A histidine set among the largely hydrophobic side chains of a β-sheet marks the binding site on the target, a 4'-phosphopantetheinyl transferase domain-containing protein from Halobacteria. The starting design was a 75-residue minibinder. All structures and binding outcomes described here came from computation rather than measurement.

Target sequence, possibly one domain of the protein: MTMREEGTSDGDAGGNTADTVDSVTFTDAKPRTGLSSDSSPVVRHGIDLVSIERIASLLAEFGESFRDRAFTKSERAYCDRQGTPAQHYAARWAAKEAFCKTLDAASPAIPLDSVAVVRKRADPHLRLEPPATEAFGRMLARRNVSPETVELAVSLSHDKDAGYAIGSVTVFSIDSSLDE

Starting binder sequence: MIVEIKVKRKDGLLIYTIYMDGKEVSKQILKDYGVKMKDLANAIKDSVVKAFNGKAEVLKFEVKEDSLKLVFEVS

Predicted complex (target, then binder):
């Protein structure tokens, strides 16, 4: 495996939030000037599937400690307002695990609360905080990818009756200097 | 560039494979939670199309009960 891209998917963006955060820009990642002739397109994928019942059990058993460990305050506020919070928590868990699966083998494990699902104009986006920003930025640097060329997209959904949630994350970069 | 994503359900598992210009670049095995392949295909397509920001065309969107195949052309 020369690239570590992983995860599985499903794309009913299940989250609804009043997020105003732009599409992910890696302002905390240290930019690298890719040599235009050396840069290659990068596609990395992560997908994850999660049992809604499993997440509901964790919520019931551990309450606030589970929420605090794995979710940001804004995520918890959104999920707890929903009529059935567990499926929304599960979808965010799956999305954030899907992001982790876009990291390579040299990347350290990151805490899930360093990755947040946020919404911009009804669309879900990922917001990275340290140490997720550092892990992601170092992976890009090892691959000679300029952070300003990177698109990071997420889809998340759930099916309460079937009992699963899906997260899918795509990382894509084409260095614009490749036009030379 | 051609990006192809296949998922196959077998023996309670999902085998998820990505090809880029015909070369396998990623393979992952996940537990199958009885996911509907259409739900999985839509999630994959949505994140891929969004990441390519208008530079991708969906060439194929095949969904069967136990498998899916998505093909994208990226300009």
């Amino acid at each position: 495996m020369t690239m570590r891209e992983e995860g599985t998917s499903d794309g009913d963006a299940g989250g609804n939030t009043a997020d105003t955060v732009d599409s992910v820009t890696f302002t905390d990642a240290k930019p690298r000037t890719g040599l235009s002739s050396d840069s290659s397109p990068v596609v990395r994928h992560g997908i994850d599937l999660v049992s809604i019942e499993r997440i509901a059990s964790l919520l019931a058993e551990f309450g606030e400690s589970f929420r605090d460990r794995a979710f940001t305050k804004s995520e918890r506020a959104y999920c707890d307002r929903q009529g059935t919070p567990a499926q929304h928590y599960a979808a965010r868990w799956a999305a954030k695990e899907a992001f982790c699966k876009t990291l390579d083998a040299a990347s350290p494990a990151i805490p899930l609360d360093s990755v947040a699902v946020v919404r911009k104009r009804a669309d879900p986006h990922l917001r990275l905080e340290p140490p997720a920003t550092e892990a992601f930025g170092r992976m890009l640097a090892r691959r000679n990818v300029s952070p300003e060329t990177v698109e990071l997209a997420v889809s998340l959904s759930h099916d309460k009756d079937a009992g699963y949630a899906i997260g899918s994350v795509t990382v894509f970069s084409i260095d614009s200097s490749l036009d030379e | 560039m051609i990006v192809e994503i296949k998922v196959k359900r077998k023996d309670g598992l999902l085998i998820y494979t990505i090809y880029m210009d015909g070369k396998e670049v990623s393979k992952q095995i996940l537990k199958d939670y009885g996911v509907k392949m259409k739900d999985l295909a839509n999630a994959i397509k949505d994140s891929v199309v969004k990441a390519f920001n208008g530079k991708a065309e969906v060439l194929k969107f095949e969904v069967k009960e136990d498998s899916l195949k998505l093909v994208f052309e990226v300009s």

The binder's strands met that histidine, His45, along with the target's Val43 and Ile47. A binder loop covered the target's Leu49 and Tyr164, while the binder's helix lay across Ser168 and Thr170 and ended at Phe172. Each trial was made on the best design so far, called the current lead, and compared with it.

The first trial, Ser47Gln in the binder's helix, reduced predicted binding. The serine had rested against the target's Val154 and Ser168 and hydrogen-bonded to Ser168 and Thr170. The variant could not be placed with confidence, so its contacts were unknown, but glutamine was probably too long for this close polar fit.

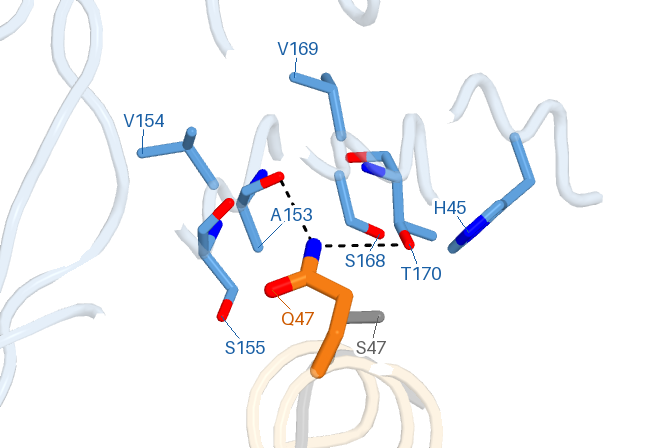
Ser47Gln near the target's Val154, Ser168 and Thr170, with the old side chain gray, the new one orange and target residues blue. Dashes in these pictures mark polar contacts in a single prediction; some don't hold up in repeat predictions, and the text doesn't count them.

With Ser47Arg, predicted binding was much weaker, and again no reliable bound arrangement emerged. Arginine is longer still and charged, so both results suggested that the space against the sheet suited a small side chain. Serine was kept.

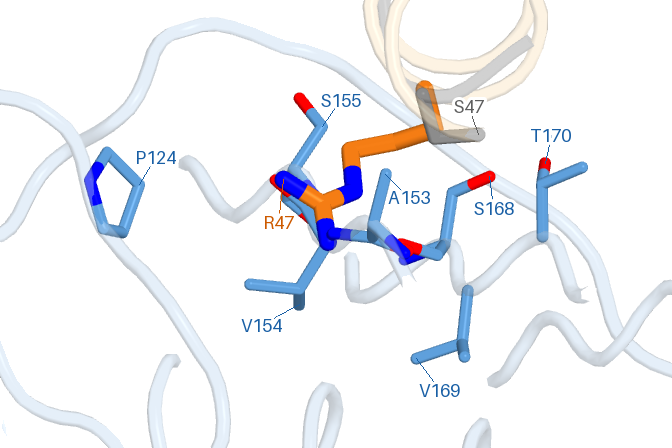
Ser47Arg laid onto the earlier design's pose, near the target's Val154, Ser168 and Thr170.

Asn53His, in the loop after the helix, left predicted binding essentially unchanged. Asparagine had only grazed the target's Glu151, whereas histidine lay against it and formed a hydrogen bond. However, the binder moved and its Val74 left the target's Phe172, possibly offsetting the gain. The edit was not retained.

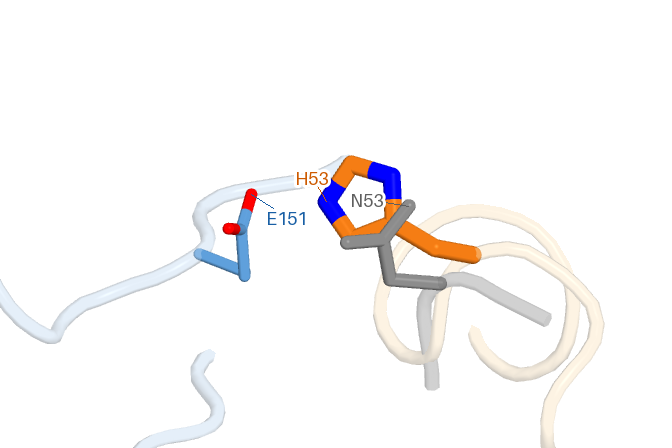
Asn53His beside the target's Glu151.

Computed binding went up sharply with Ser26Gly, in the third strand, and this variant became the current lead. Neither residue touched the target consistently. The binder repositioned, bringing its Met1 onto the target's Phe172 and its Ile29 onto Val21, while its Ile18 left His45. Glycine may have allowed the strand to settle differently, but the contacts did not clearly account for so large an effect.

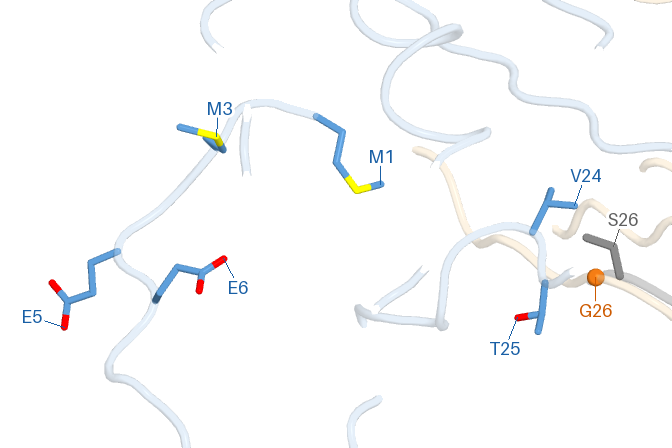
Ser26Gly with the target's Met1, Met3, Glu5, Glu6, Val24 and Thr25.

The Leu14Trp variant, altered in the second strand, was predicted to bind far more weakly and was discarded. Leucine had lightly touched the target's Leu49, but tryptophan found no lasting partner. As the binder shifted, its Gln28, Ile29 and Tyr33 lost contact with the target's Lys101, Val21 and Val50, respectively. The bulky indole perhaps disturbed the seating of the neighbouring strand and loop.

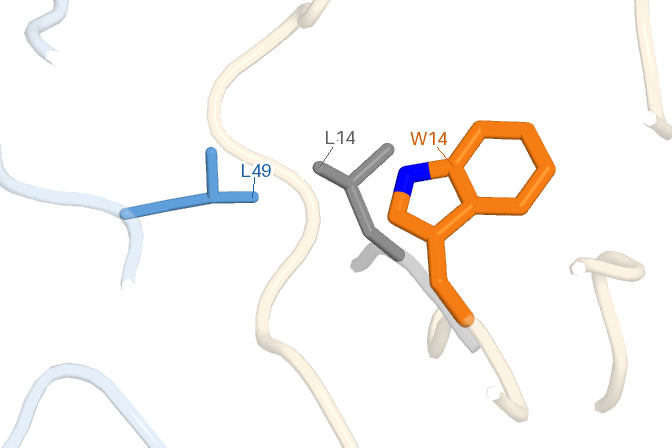
Leu14Trp near the target's Leu49.

Tyr16His, on the same strand, improved predicted binding and was carried forward. Like tyrosine, histidine hydrogen-bonded to the target's His45 and lay against both His45 and Ile47. Elsewhere, the binder's Ile5 reached His45 and its Leu30 reached Leu49, while its Ile29 and Ala43 parted from Val21 and Ile166. The smaller ring may have preserved the polar interaction while letting its neighbours approach more closely.

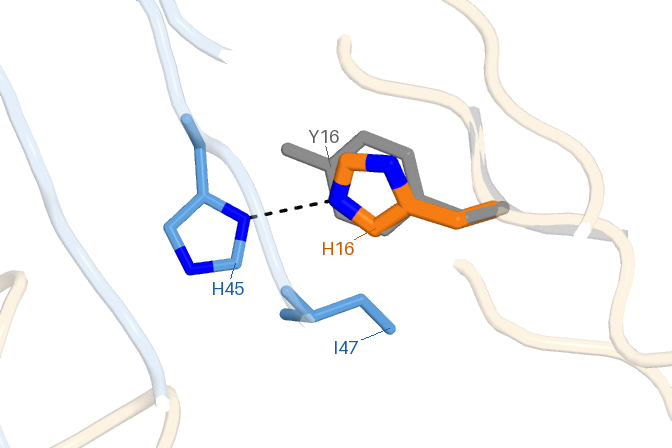
Tyr16His by the target's His45 and Ile47, with the old binder laid onto the new pose.

The next trial combined Leu30Val/Lys36Phe/Phe52Met, and predicted binding was stronger, so all three edits entered the current lead. In the third strand, Val30 kept leucine's contact with the target's Ile47 but exchanged Leu49 for Lys101. In the loop, Phe36 gave up lysine's salt bridge to the target's Asp159 while retaining a backbone hydrogen bond to Tyr164. At the helix end, Met52 still met the target's Phe172. The binder's Gln28 also traded a hydrogen bond to the backbone of the target's Ile47 for bonds to the backbones of His45 and Lys101. This trial alone could not apportion the credit.

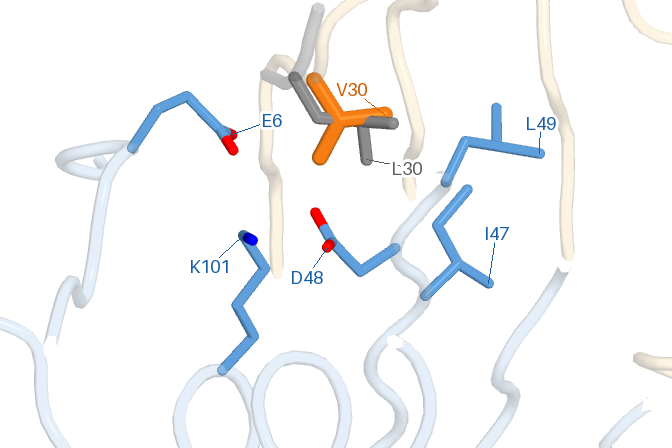
Leu30Val among the target's Ile47, Leu49 and Lys101.

Met52Tyr made the design less likely to bind, by the model, and was dropped. Tyrosine still contacted the target's Phe172, but the binder's Val48, one helical turn away, lost its packing against Thr170. A rigid ring may have fitted here less comfortably than flexible methionine.

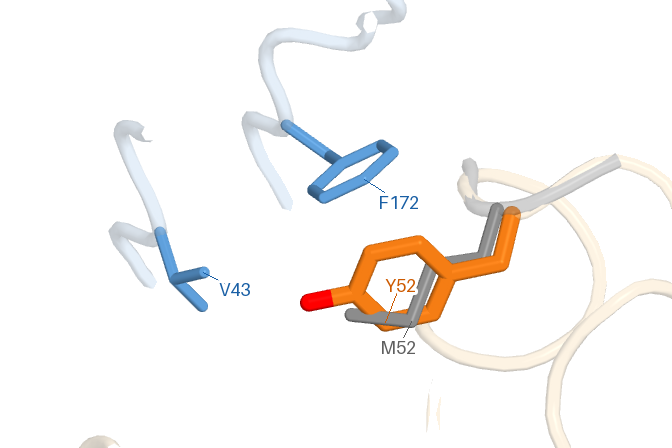
Met52Tyr near the target's Val43 and Phe172.

For Glu24Met/Leu40Thr/Asp46Asn, computed binding fell steeply, and the current lead stood. Position 24, in the third strand, stayed clear of the target, and helix position 46 only brushed the target's Ser155 before and after. Leu40, also in the helix, had lain against the target's Ile47, which threonine, shorter and more polar, scarcely reached. The binder moved, losing contacts from its Met1 to Phe172, Gln28 to Lys101 and Val30 to Ile47. Poorer hydrophobic cover at position 40 was a plausible but unproven cause.

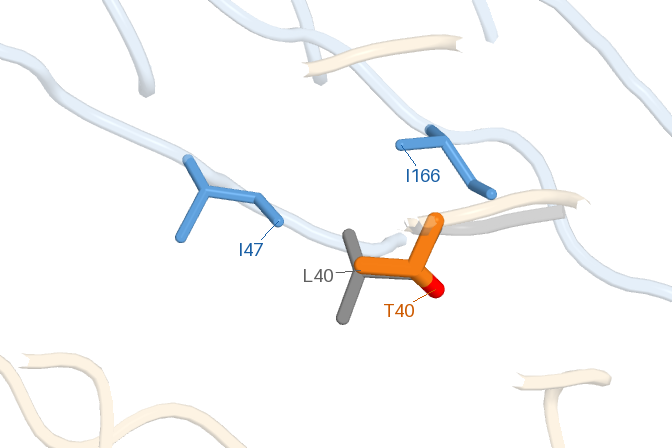
Leu40Thr near the target's Ile47 and Ile166.

Predicted binding was greatly reduced by Glu24Thr/Val30Ile/Met52Arg, which was set aside. Position 24 again had no regular partner. Ile30 lost valine's contacts with the target's Ile47 and Lys101 and merely grazed Thr17, while Arg52 left Phe172. In the displaced binder, Ser47 gained a hydrogen bond to the target's His45, but Met1, Leu14 and Met20 each lost a hydrophobic contact. A charge at position 52 may have been ill suited to the nonpolar patch, although no single edit could be blamed.

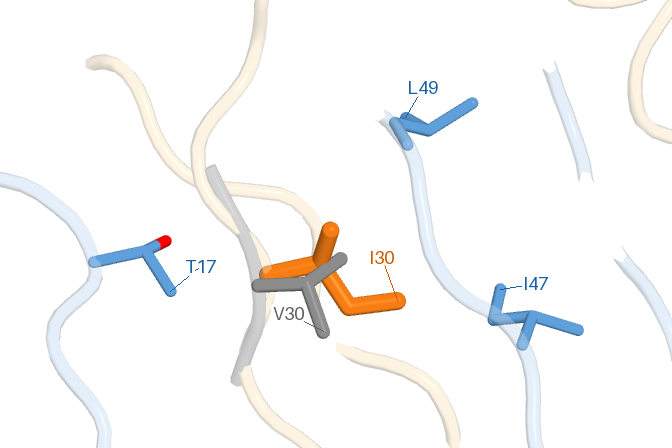
Val30Ile with the target's Thr17, Ile47 and Leu49, the old binder laid onto the new pose.

Lys27Glu/Gln28Asp/Val58Thr gave a design predicted to bind much more weakly, and none of these edits was kept. Strand positions 27 and 58 had no persistent target contact in either form. Asp28 made a salt bridge with the target's Lys101 but lacked glutamine's hydrogen bonds to the backbones of His45 and Lys101. The binder shifted, and its Met1, Leu14 and Met20 came away from Phe172, Leu49 and Pro41.

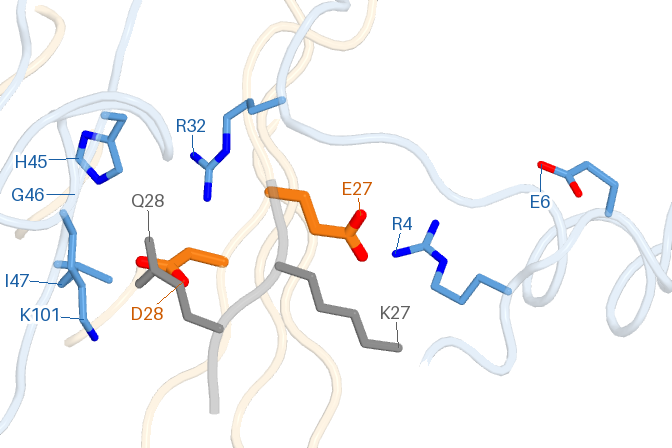
Gln28Asp and Lys27Glu with the target's Arg4, Glu6, His45, Ile47 and Lys101.

Lys27Glu was then tried alone, and computed binding went down sharply, leaving the current lead in place. Neither side chain engaged the target steadily, yet the binder's Met20 lost Pro41 and its Val48 no longer pressed against Thr170. Charge reversal may have acted at longer range or within the binder, as direct contacts offered no explanation. This edit could have accounted for the preceding loss, so Gln28Asp and Val58Thr remained unjudged.

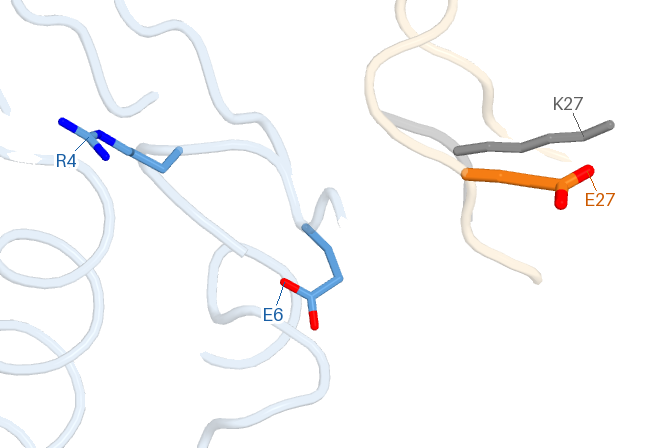
Lys27Glu near the target's Arg4 and Glu6.

With Val74Asp, in the fifth strand, predicted binding stayed about level, and valine was retained. Aspartate still touched the target's Phe172. The binder's His16 and Ile18 gained contacts with Gly46 and His45, while its Gln28 lost the bond to the His45 backbone. This peripheral position probably had enough exposure to solvent to tolerate a charge.

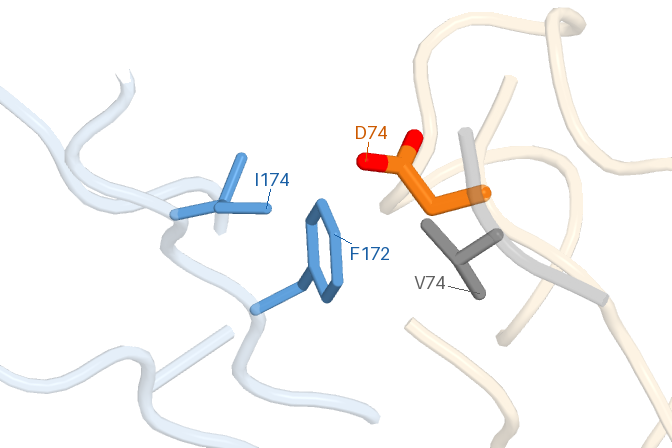
Val74Asp beside the target's Phe172 and Ile174.

Glu24Met by itself made no appreciable difference to predicted binding and was not adopted. Neither residue held a contact with the target. The earlier loss with Glu24Met/Leu40Thr/Asp46Asn therefore more likely arose from one or both helix edits, or from the combination.

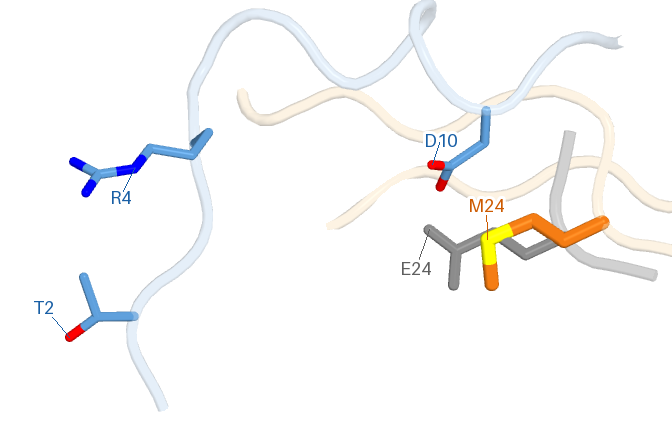
Glu24Met with the target's Thr2, Arg4 and Asp10.

Met52Phe restored the starting residue, and predicted binding was weaker. Phenylalanine touched the target's Val43 as well as Phe172, while the binder's Gln28 met Gly46 and switched a hydrogen bond from the backbone of Lys101 to that of Ile47. Methionine was kept, having outperformed both rings, perhaps because it adapted better to the surface. It had thus probably contributed to the gain from Leu30Val/Lys36Phe/Phe52Met.

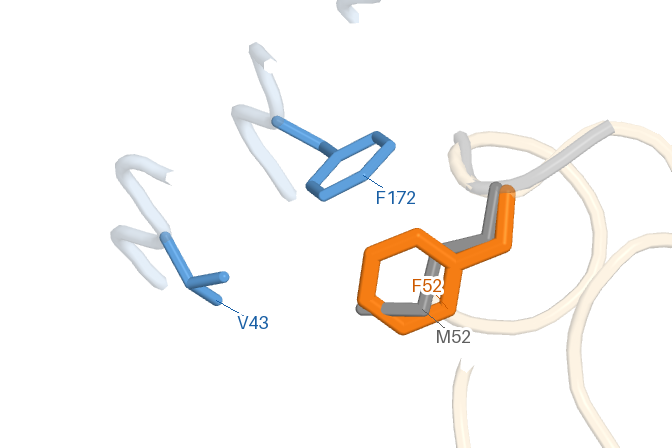
Met52Phe near the target's Val43 and Phe172.

Val30Phe left the design far less likely to bind, by the model, and was rejected. The ring kept contact with the target's Ile47 and reached Leu49 instead of Lys101. Although the binder's Met52 gained Val43, its Leu14, Val35 and Met1 lost Leu49, Ile166 and Phe172, respectively. The added bulk probably crowded out neighbouring side chains.

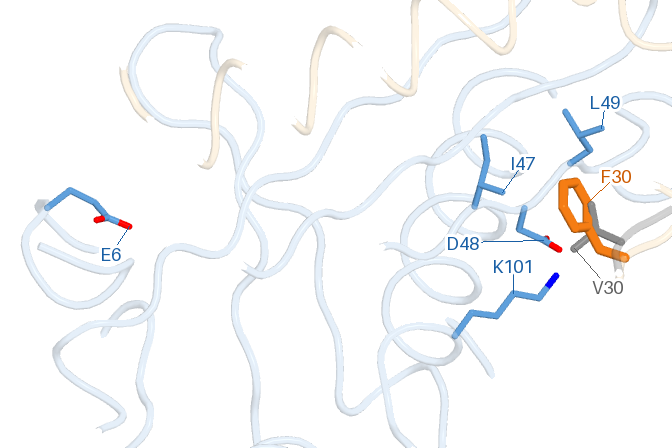
Val30Phe among the target's Ile47, Leu49 and Lys101.

The best design overall carried Tyr16His/Ser26Gly/Leu30Val/Lys36Phe/Phe52Met. It was predicted to bind much more tightly than the starting design, with a confidently modelled interface.

Final binder sequence: MIVEIKVKRKDGLLIHTIYMDGKEVGKQIVKDYGVFMKDLANAIKDSVVKAMNGKAEVLKFEVKEDSLKLVFEVS

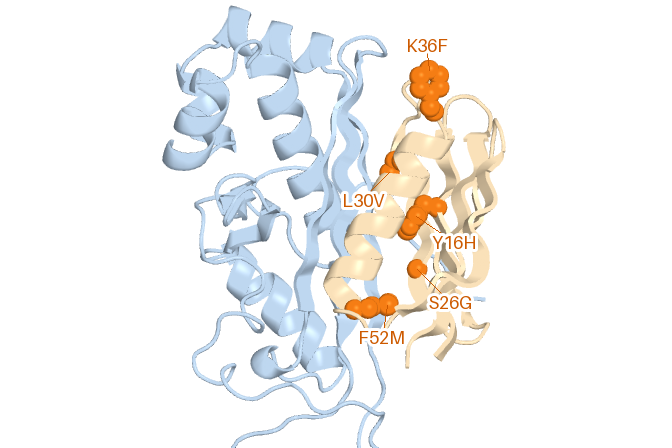
The final complex, with the target pale blue, the binder pale orange and side chains that differ from the start as orange spheres.

Taken together, the predictions favored a close fit of modestly sized side chains against the target's sheet. The target's His45 was best served by a compact hydrogen-bonding ring at binder position 16, and Ser168 and Thr170 by serine at 47. The strip formed by the target's Ile47 and Leu49 was covered by the binder's aliphatic Leu14, Val30, Val35 and Leu40, while Phe172 preferred flexible methionine at 52. The binder's Gln28, Asp39 and Lys50 supplied further polar contacts, though their individual worth was not tested. Away from direct contact, the predictions favored glycine at 26 and lysine over glutamate at 27. They argued against long side chains at 47, tryptophan at 14, phenylalanine at 30, and tyrosine or phenylalanine at 52.